# Side-chain replacements in a nanobody directed at a malectin domain

The surface covered by the nanobody consisted of neighbouring β-strands and adjoining loops, where lysine and arginine side chains lay among aromatic ones. It belonged to a malectin domain-containing protein from flowering plants (Mesangiospermae). All structures and binding outcomes described here were computed predictions, not measurements.

Target sequence: MSSFHINCGGRQETINGVTYDNDTDPASASMFFRSQRYYWAFSSTGNFINKGDGDYISTLNNTSILSMDNSQLYVNARISPISLTYYGFCLKNGTYTVKLHFAEIMFTGDKTYGNLGRRIFDIYIQGKLVLRDFNIADEAGGVGKEVIKSFRAVVTNSTLEIRFYWAGKGTTEIPSKGTYGPLISAISGKLYAFMMLLL

Starting nanobody: EVKLVESGGGLVQPGGSLRLSCAASGFSVSKAVMGWYRQTPGKQRDLVADILGESPPYYGDSVKGRFTISRDNTKNTVYLQMNSLKPEDTAVYYCAAIDLDYPDEDYWGQGTQVTVSS

Predicted structure:
């Protein structure tokens, strides 16, 4: 396997000839899910404070706030209050481009209780911090706007790990319906530099 | 239509410097993996350097510390500054673009010759 594409929290979607895998397992606190059909998995950790019954998938009901092409990748997102990790397995060794797709779809700034927070989290790839104190809306210049972050990742043991971690910043004092912590809309990875050995 | 045009190659003495340019059209260099490769006759193209997203630039071991890749998004152009050139750096240098949002085709320029000779 030399590529993978995940529509985090959503159904399978095809964008410009690329198929993003279905990722609709509702998850729960402290869960590991391995896809039986695909060569990836995720792990999530933490309970949302107020109820613990929160859906670990966010689905946007009013898609008119989305202001990007290919908005179907941003209608759904996977969320976690503390940590969310995706794993790619059975990858060819080499150098990959990892694209992480984000749009803030929960903290939209209207006056409802659950919409007033700030989402701040860290991103690790292959165990290394690659982005600190990331806020989607700030980076995108607003809610409902896409941010795509691209990173190089080296695969040496057939496995790629992408971890999103809530670092204790942002909204912690507003009672929540499970809206704080990491949020990710889609993930893609593609081998672009084969690991080549000269004698 | 994607197009890559290299320039800046030539003949230089050992220890000299050259700056290669890759002007891109049909896409934004900020949204692709942009790289420089080099090839000698009868051998595969070797990755020299690339630049990608939020990651630091990558350099091959044989050029690390001597070559610098950079990107100018305003001019949609990628550069390779080559310092302390050695005869072993003699090759045809290719600019490449890899688009991860679309299938399987890398885009290549026509190449520019770099010759390091006394």
């Amino acid at each position: 396997m030399s590529s993978f594409h995940i529509n985090c929290g959503g159904r399978q979607e095809t964008i410009n000839g690329v198929t993003y895998d279905n990722d609709t397992d509702p998850a729960s606190a402290s869960m590991f899910f391995r896809s039986q059909r695909y060569y990836w998995a995720f792990s999530s950790t933490g309970n949302f404070i107020n109820k613990g019954d929160g859906d670990y998938i966010s689905t946007l009901n009013n898609t008119s706030i989305l202001s990007m092409d290919n908005s179907q990748l941003y209608v759904n997102a996977r969320i976690s209050p503390i940590s969310l990790t995706y794993y790619g397995f059975c990858l060819k060794n080499g150098t990959y481009t990892v694209k992480l797709h984000f749009a803030e779809i929960m903290f939209t700034g209207d006056k409802t209780y659950g919409n007033l927070g700030r989402r701040i989290f860290d991103i690790y790839i292959q165990g290394k911090l690659v982005l600190r104190d990331f806020n989607i809306a700030d980076e995108a210049g607003g809610v409902g706007k896409e941010v795509i972050k691209s990173f190089r990742a080296v695969v040496t043991n057939s496995t790629l790990e992408i971890r999103f971690y809530w670092a204790g910043k942002g909204t912690t004092e507003i009672p929540s319906k499970g809206t704080y912590g990491p949020l990710i809309s889609a993930i893609s990875g593609k081998l672009y530099a084969f690991m080549m050995l000269l004698l | 239509e994607v197009k890559l045009v290299e320039s800046g190659g030539g003949l230089v003495q050992p220890g000299g410097s050259l700056r290669l340019s890759c002007a891109a059209s049909g896409f934004s260099v900020s949204k692709a993996v942009m790289g420089w490769y080099r090839q000698t006759p009868g051998k595969q193209r070797d990755l020299v350097a690339d630049i990608l997203g939020e990651s630091p630039p990558y350099y091959g071991d044989s050029v690390k510390g001597r070559f610098t890749i950079s990107r100018d998004n305003t001019k949609n152009t990628v550069y390779l500054q080559m310092n302390s050139l050695k005869p072993e750096d003699t090759a045809v240098y290719y600019c490449a673009a890899i688009d991860l949002d679309y299938p399987d085709e890398d885009y290549w320029g026509q190449g520019t010759q770099v010759t390091v000779s006394s």

Residues were numbered sequentially along each chain, without an antibody numbering scheme. Each variant was made from the running best and compared with it, and replacements were carried forward only where stated.

(1) In the binder's CDR2, proline 56 was changed to glutamine and tyrosine 58 to isoleucine. The proline backbone had hydrogen-bonded to target Arg152, against which the tyrosine lay. Computed binding went down. No reliable binding arrangement emerged, and neither replacement could be blamed alone.

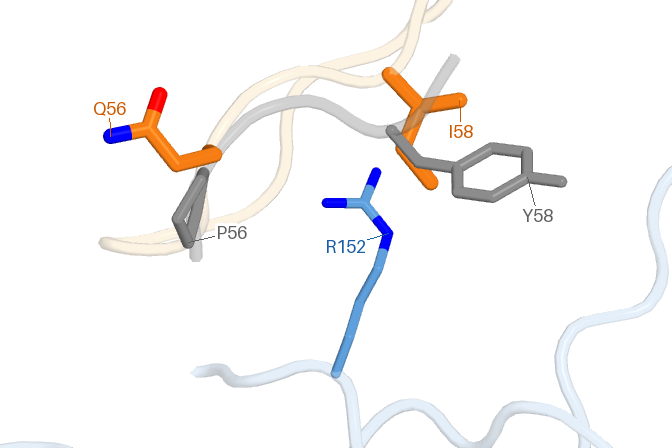
Proline 56 to glutamine and tyrosine 58 to isoleucine near target Arg152, with old side chains gray, new ones orange and target residues blue. In every panel, a dashed line is a polar contact in that particular model; the text goes by what most predictions agree on, which may be fewer bonds.

(2) Serine 55 to tyrosine was combined with proline 57 to arginine. The serine had touched target Arg152 and hydrogen-bonded to its backbone, while the proline only grazed it. The pair was predicted to be deleterious. The binder's placement became uncertain, perhaps through crowding or added positive charge near Arg152.

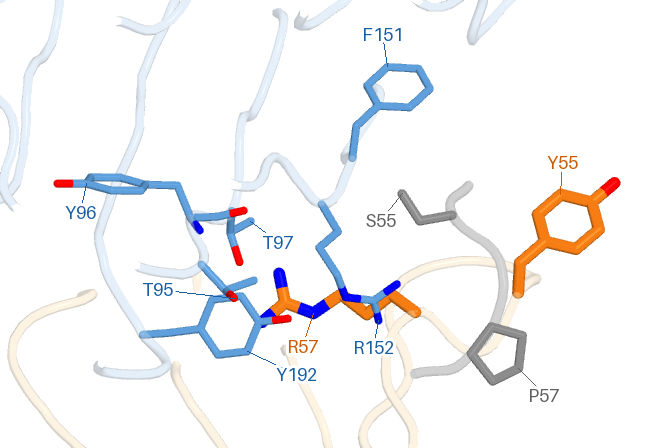
Serine 55 to tyrosine and proline 57 to arginine, overlaid on the earlier pose beside target Phe151 and Arg152.

(3) Proline 56, with its backbone bond to target Arg152, was changed to threonine, and CDR3 isoleucine 98, which rested on target Tyr192, to leucine. This variant underperformed in silico. Without a dependable model of the complex, the cause remained unresolved.

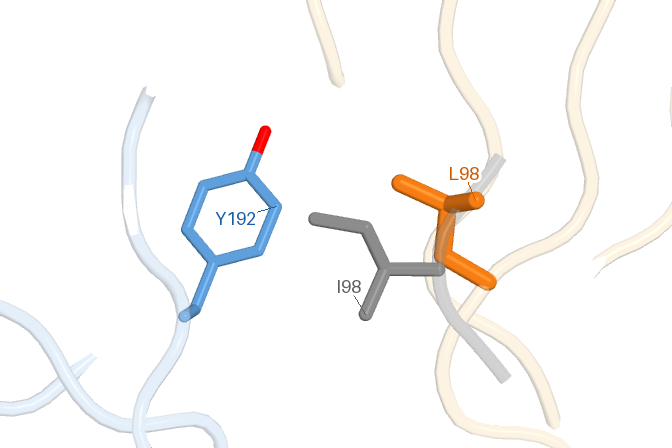
Isoleucine 98 to leucine beside target Tyr192.

(4) Aspartate 50 in CDR2 was changed to phenylalanine. It had formed a salt bridge with target Arg152 and had both touched and hydrogen-bonded to target Tyr192. The replacement was predicted to impair binding. No convincing complex was found, plausibly because a phenyl ring could supply neither polar interaction.

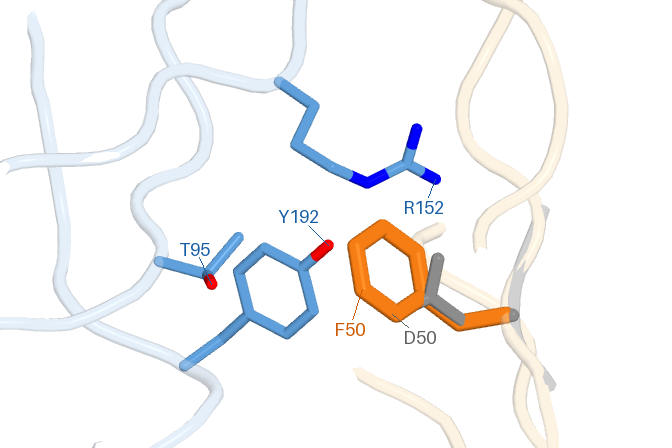
Aspartate 50 to phenylalanine, overlaid on the earlier pose beside target Arg152 and Tyr192.

(5) Serine 28 in CDR1, which had no lasting target contact, was changed to threonine, and tyrosine 58, lying against target Arg152, to aspartate. Computed binding went up, and both entered the running best. Thr28 likewise found no steady partner, Asp58 only brushed Arg152, and binder Val33 lost contact with target Thr97. A negative charge may have suited this basic surface even without a salt bridge.

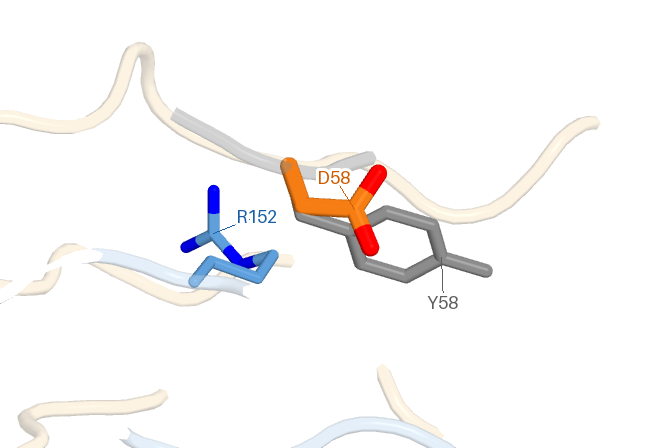
Tyrosine 58 to aspartate beside target Arg152.

(6) Aspartate 58, in marginal contact with target Arg152, was returned to tyrosine. The reversal was predicted to be deleterious. The ring now lay against target Met196. Because binder Thr28 remained, the comparison isolated a preference for aspartate over tyrosine, possibly an electrostatic one.

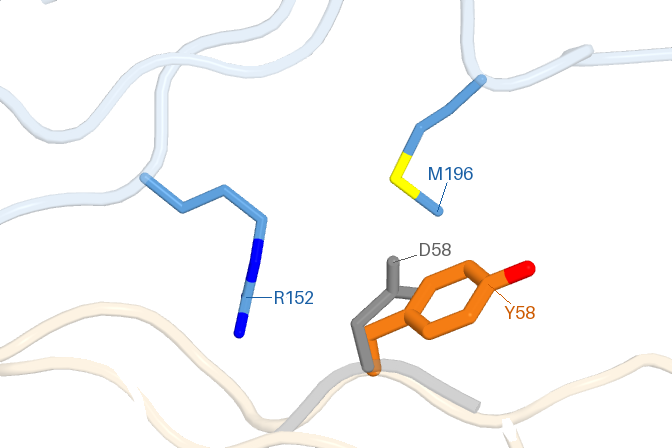
Aspartate 58 to tyrosine with target Arg152 and Met196.

(7) Proline 103 in CDR3, then touching target Val18 and Lys190, was changed to tryptophan. The variant outperformed the running best in silico and succeeded it. Trp103 spread across target Thr97, Lys99, Ser188 and Lys190, and its backbone hydrogen-bonded to Lys190. Binder Val33 and Ala96 also reached target Phe194, and the backbone of binder Asp101 bonded to target Asn16. The broader contact probably helped in this sequence context.

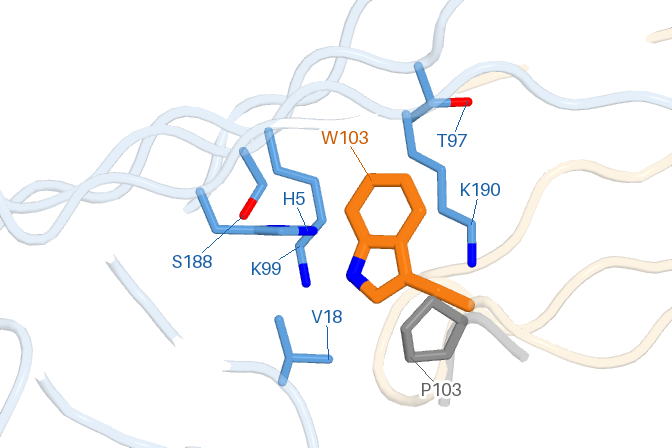
Proline 103 to tryptophan among target Val18, Thr97, Lys99, Ser188 and Lys190.

(8) Leucine 100 in CDR3 was changed to valine. Its side chain had met target Thr97, and its backbone had hydrogen-bonded to target Lys99. Computed binding fell sharply. The binder could not be placed reliably, suggesting that the shorter, β-branched valine lacked reach or disturbed the loop.

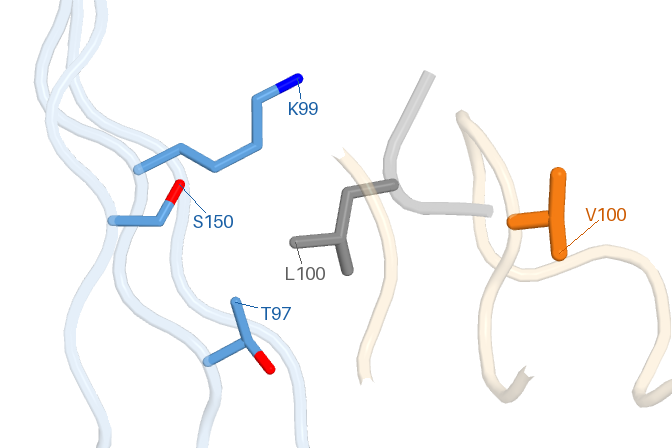
Leucine 100 to valine, overlaid on the earlier pose beside target Thr97 and Lys99.

(9) Glutamate 54 to aspartate was paired with aspartate 101 to serine. The glutamate had lain along target Lys149 and Phe151, forming a salt bridge with the former and a backbone hydrogen bond with target Ser150. Asp101 had formed a salt bridge with target Lys99, besides its bond to Asn16. Together they were predicted to impair binding severely. No trustworthy arrangement remained. Shortening one acid and removing another may have cost both salt bridges, but the effects were inseparable.

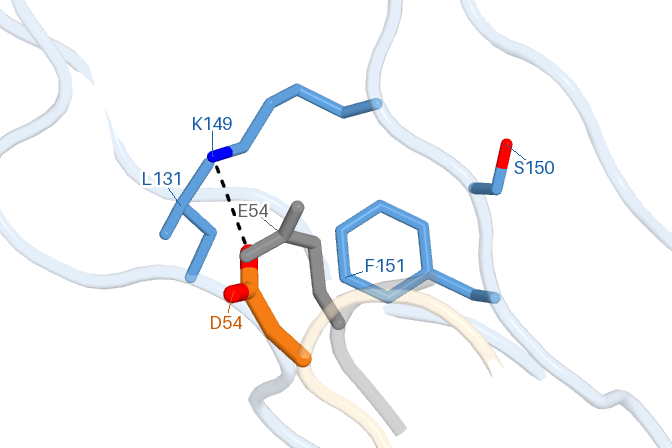
Glutamate 54 to aspartate beside target Lys149, Ser150 and Phe151.

(10) Valine 33 in CDR1, resting on target Tyr192 and Phe194, was changed to threonine, and leucine 100, engaging target Thr97 and Lys99, to tyrosine. This combination underperformed by a wide margin in silico. Its orientation was uncertain, and either a hydroxyl in a hydrophobic contact or an oversized ring could have been responsible.

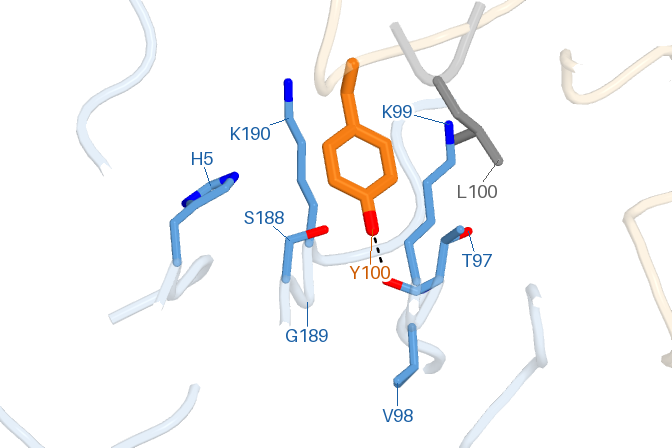
Leucine 100 to tyrosine among target Thr97, Lys99 and Lys190.

(11) Aspartate 50, bonded to target Arg152 and Tyr192, was changed to glutamine, and CDR3 alanine 96, touching target Phe194, to tyrosine. The pair was predicted to be strongly deleterious. Modelling gave no credible complex, possibly owing to the lost charge, crowding at Phe194, or both.

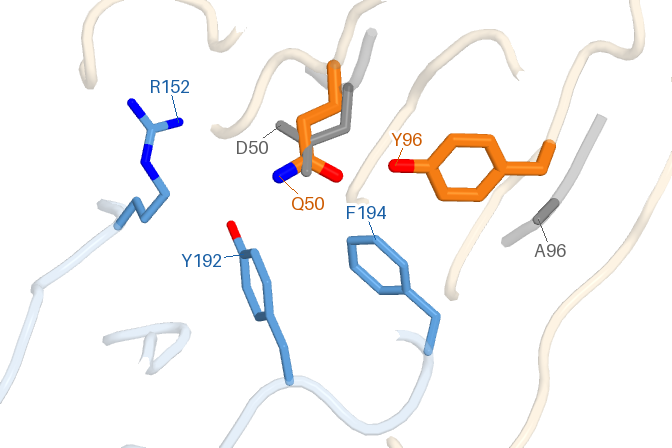
Aspartate 50 to glutamine and alanine 96 to tyrosine with target Arg152, Tyr192 and Phe194.

(12) Leucine 52 in CDR2, against target Thr97, Phe151 and Arg152, was changed to isoleucine, and tryptophan 103, covering target Thr97, Lys99, Ser188 and Lys190, to serine. Computed binding went down. Ile52 added target Ser150 to its contacts, but Ser103 merely skimmed target Val18. The binder shifted, gaining contacts with target Thr97 and Tyr192, while its Val33 and Ala96 left target Phe194 and its Leu100 left Thr97. Losing a ring against Lys190 seemed the likelier cause.

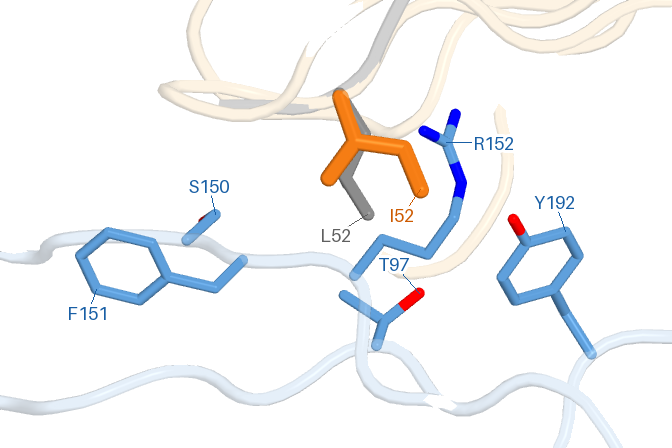
Leucine 52 to isoleucine among target Thr97, Ser150, Phe151 and Arg152.

(13) Leucine 52 to isoleucine, starting from the same contacts, was combined with aspartate 106 to glutamine. This CDR3 aspartate had touched target Phe194 and hydrogen-bonded to the backbone of target Met195. The pair was predicted to improve binding and was retained. Both positions kept their contacts, with Ile52 also reaching target Ser150 and Gln106 resting against Met195, although binder Trp103 lost its hydrogen bond to target Lys190. Extra packing at either position could have explained the gain.

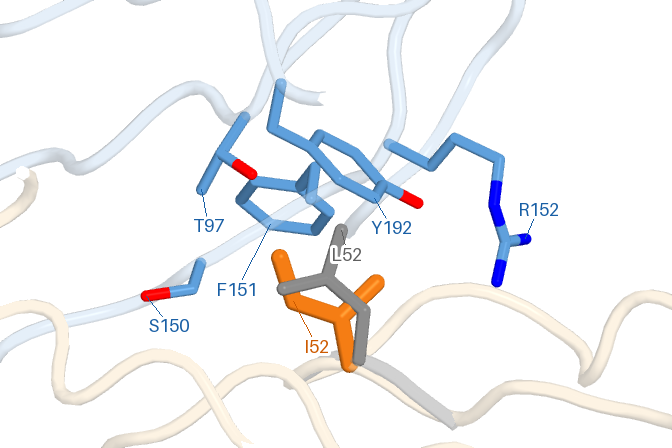
Leucine 52 to isoleucine with target Thr97, Ser150, Phe151 and Arg152.

(14) Leucine 100, now touching target Thr97 and Lys99 and still backbone-bonded to the latter, was again changed to valine. Computed binding dropped steeply. Val100 had no persistent contact, and the binder moved. Its Ile98 left target Tyr192 and its Asp101 lost target Asn16 and Lys99, while its Asp99 and Tyr102 found new partners. Leucine apparently helped hold CDR3 in position.

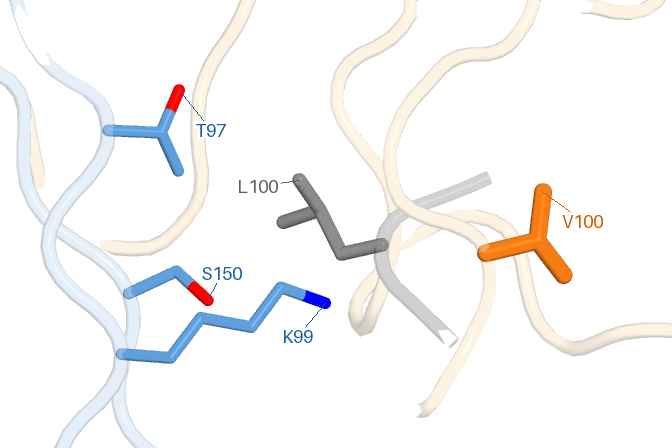
Leucine 100 to valine beside target Thr97 and Lys99.

(15) Tryptophan 103, still spanning target Thr97, Lys99, Ser188 and Lys190, was returned to proline. The reversal was predicted to be beneficial and was kept. Pro103 touched only Lys190, and binder Asp101 lost its bond to target Asn16, so contacts did not explain the gain. The preference here may have changed once binder Ile52 and Gln106 were present.

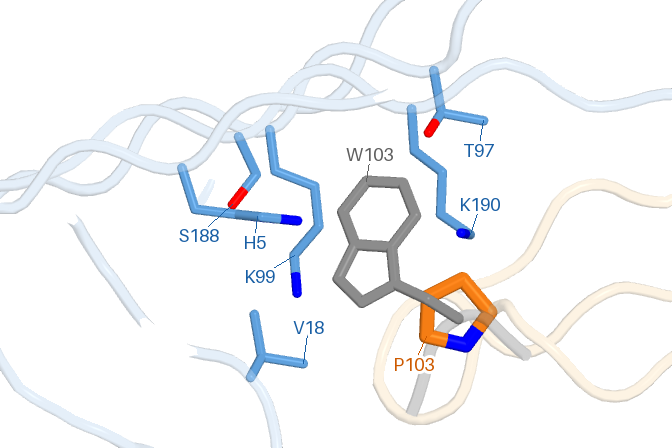
Tryptophan 103 to proline among target Thr97, Lys99, Ser188 and Lys190.

Variant 15 was the overall best and far outperformed the starting nanobody in silico. It carried serine 28 to threonine, leucine 52 to isoleucine, tyrosine 58 to aspartate and aspartate 106 to glutamine.

Final nanobody: EVKLVESGGGLVQPGGSLRLSCAASGFTVSKAVMGWYRQTPGKQRDLVADIIGESPPDYGDSVKGRFTISRDNTKNTVYLQMNSLKPEDTAVYYCAAIDLDYPDEQYWGQGTQVTVSS

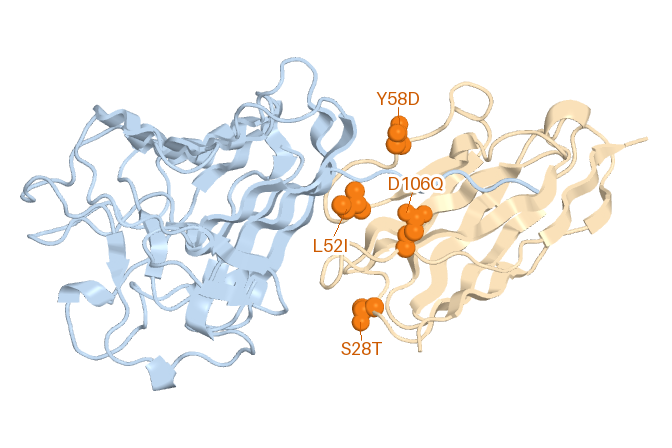
The final complex, with the target pale blue, the binder pale orange and side chains differing from the start as orange spheres.

The predictions favored acidic binder residues facing the target's basic ones: Asp50 at Arg152, Glu54 at Lys149, Asp101 at Lys99 and Asp104 at Lys190, with Asp58 near Arg152. They also favored compact hydrophobic side chains, with binder Val33, Ala96 and Ile98 on the patch formed by target Tyr192 and Phe194, binder Ile52 on target Phe151, and especially binder Leu100 on target Thr97 and Lys99. Binder Gln106 and framework residues, including the unvaried Tyr37 and Trp108, covered the target loop around Phe194. Binder position 103 suited proline or tryptophan, depending on context. The clearest things to avoid were valine at 100, phenylalanine at 50 and tyrosine at 58, whereas evidence against altering binder positions 33, 54–57, 96, 98 and 101 came only from paired replacements.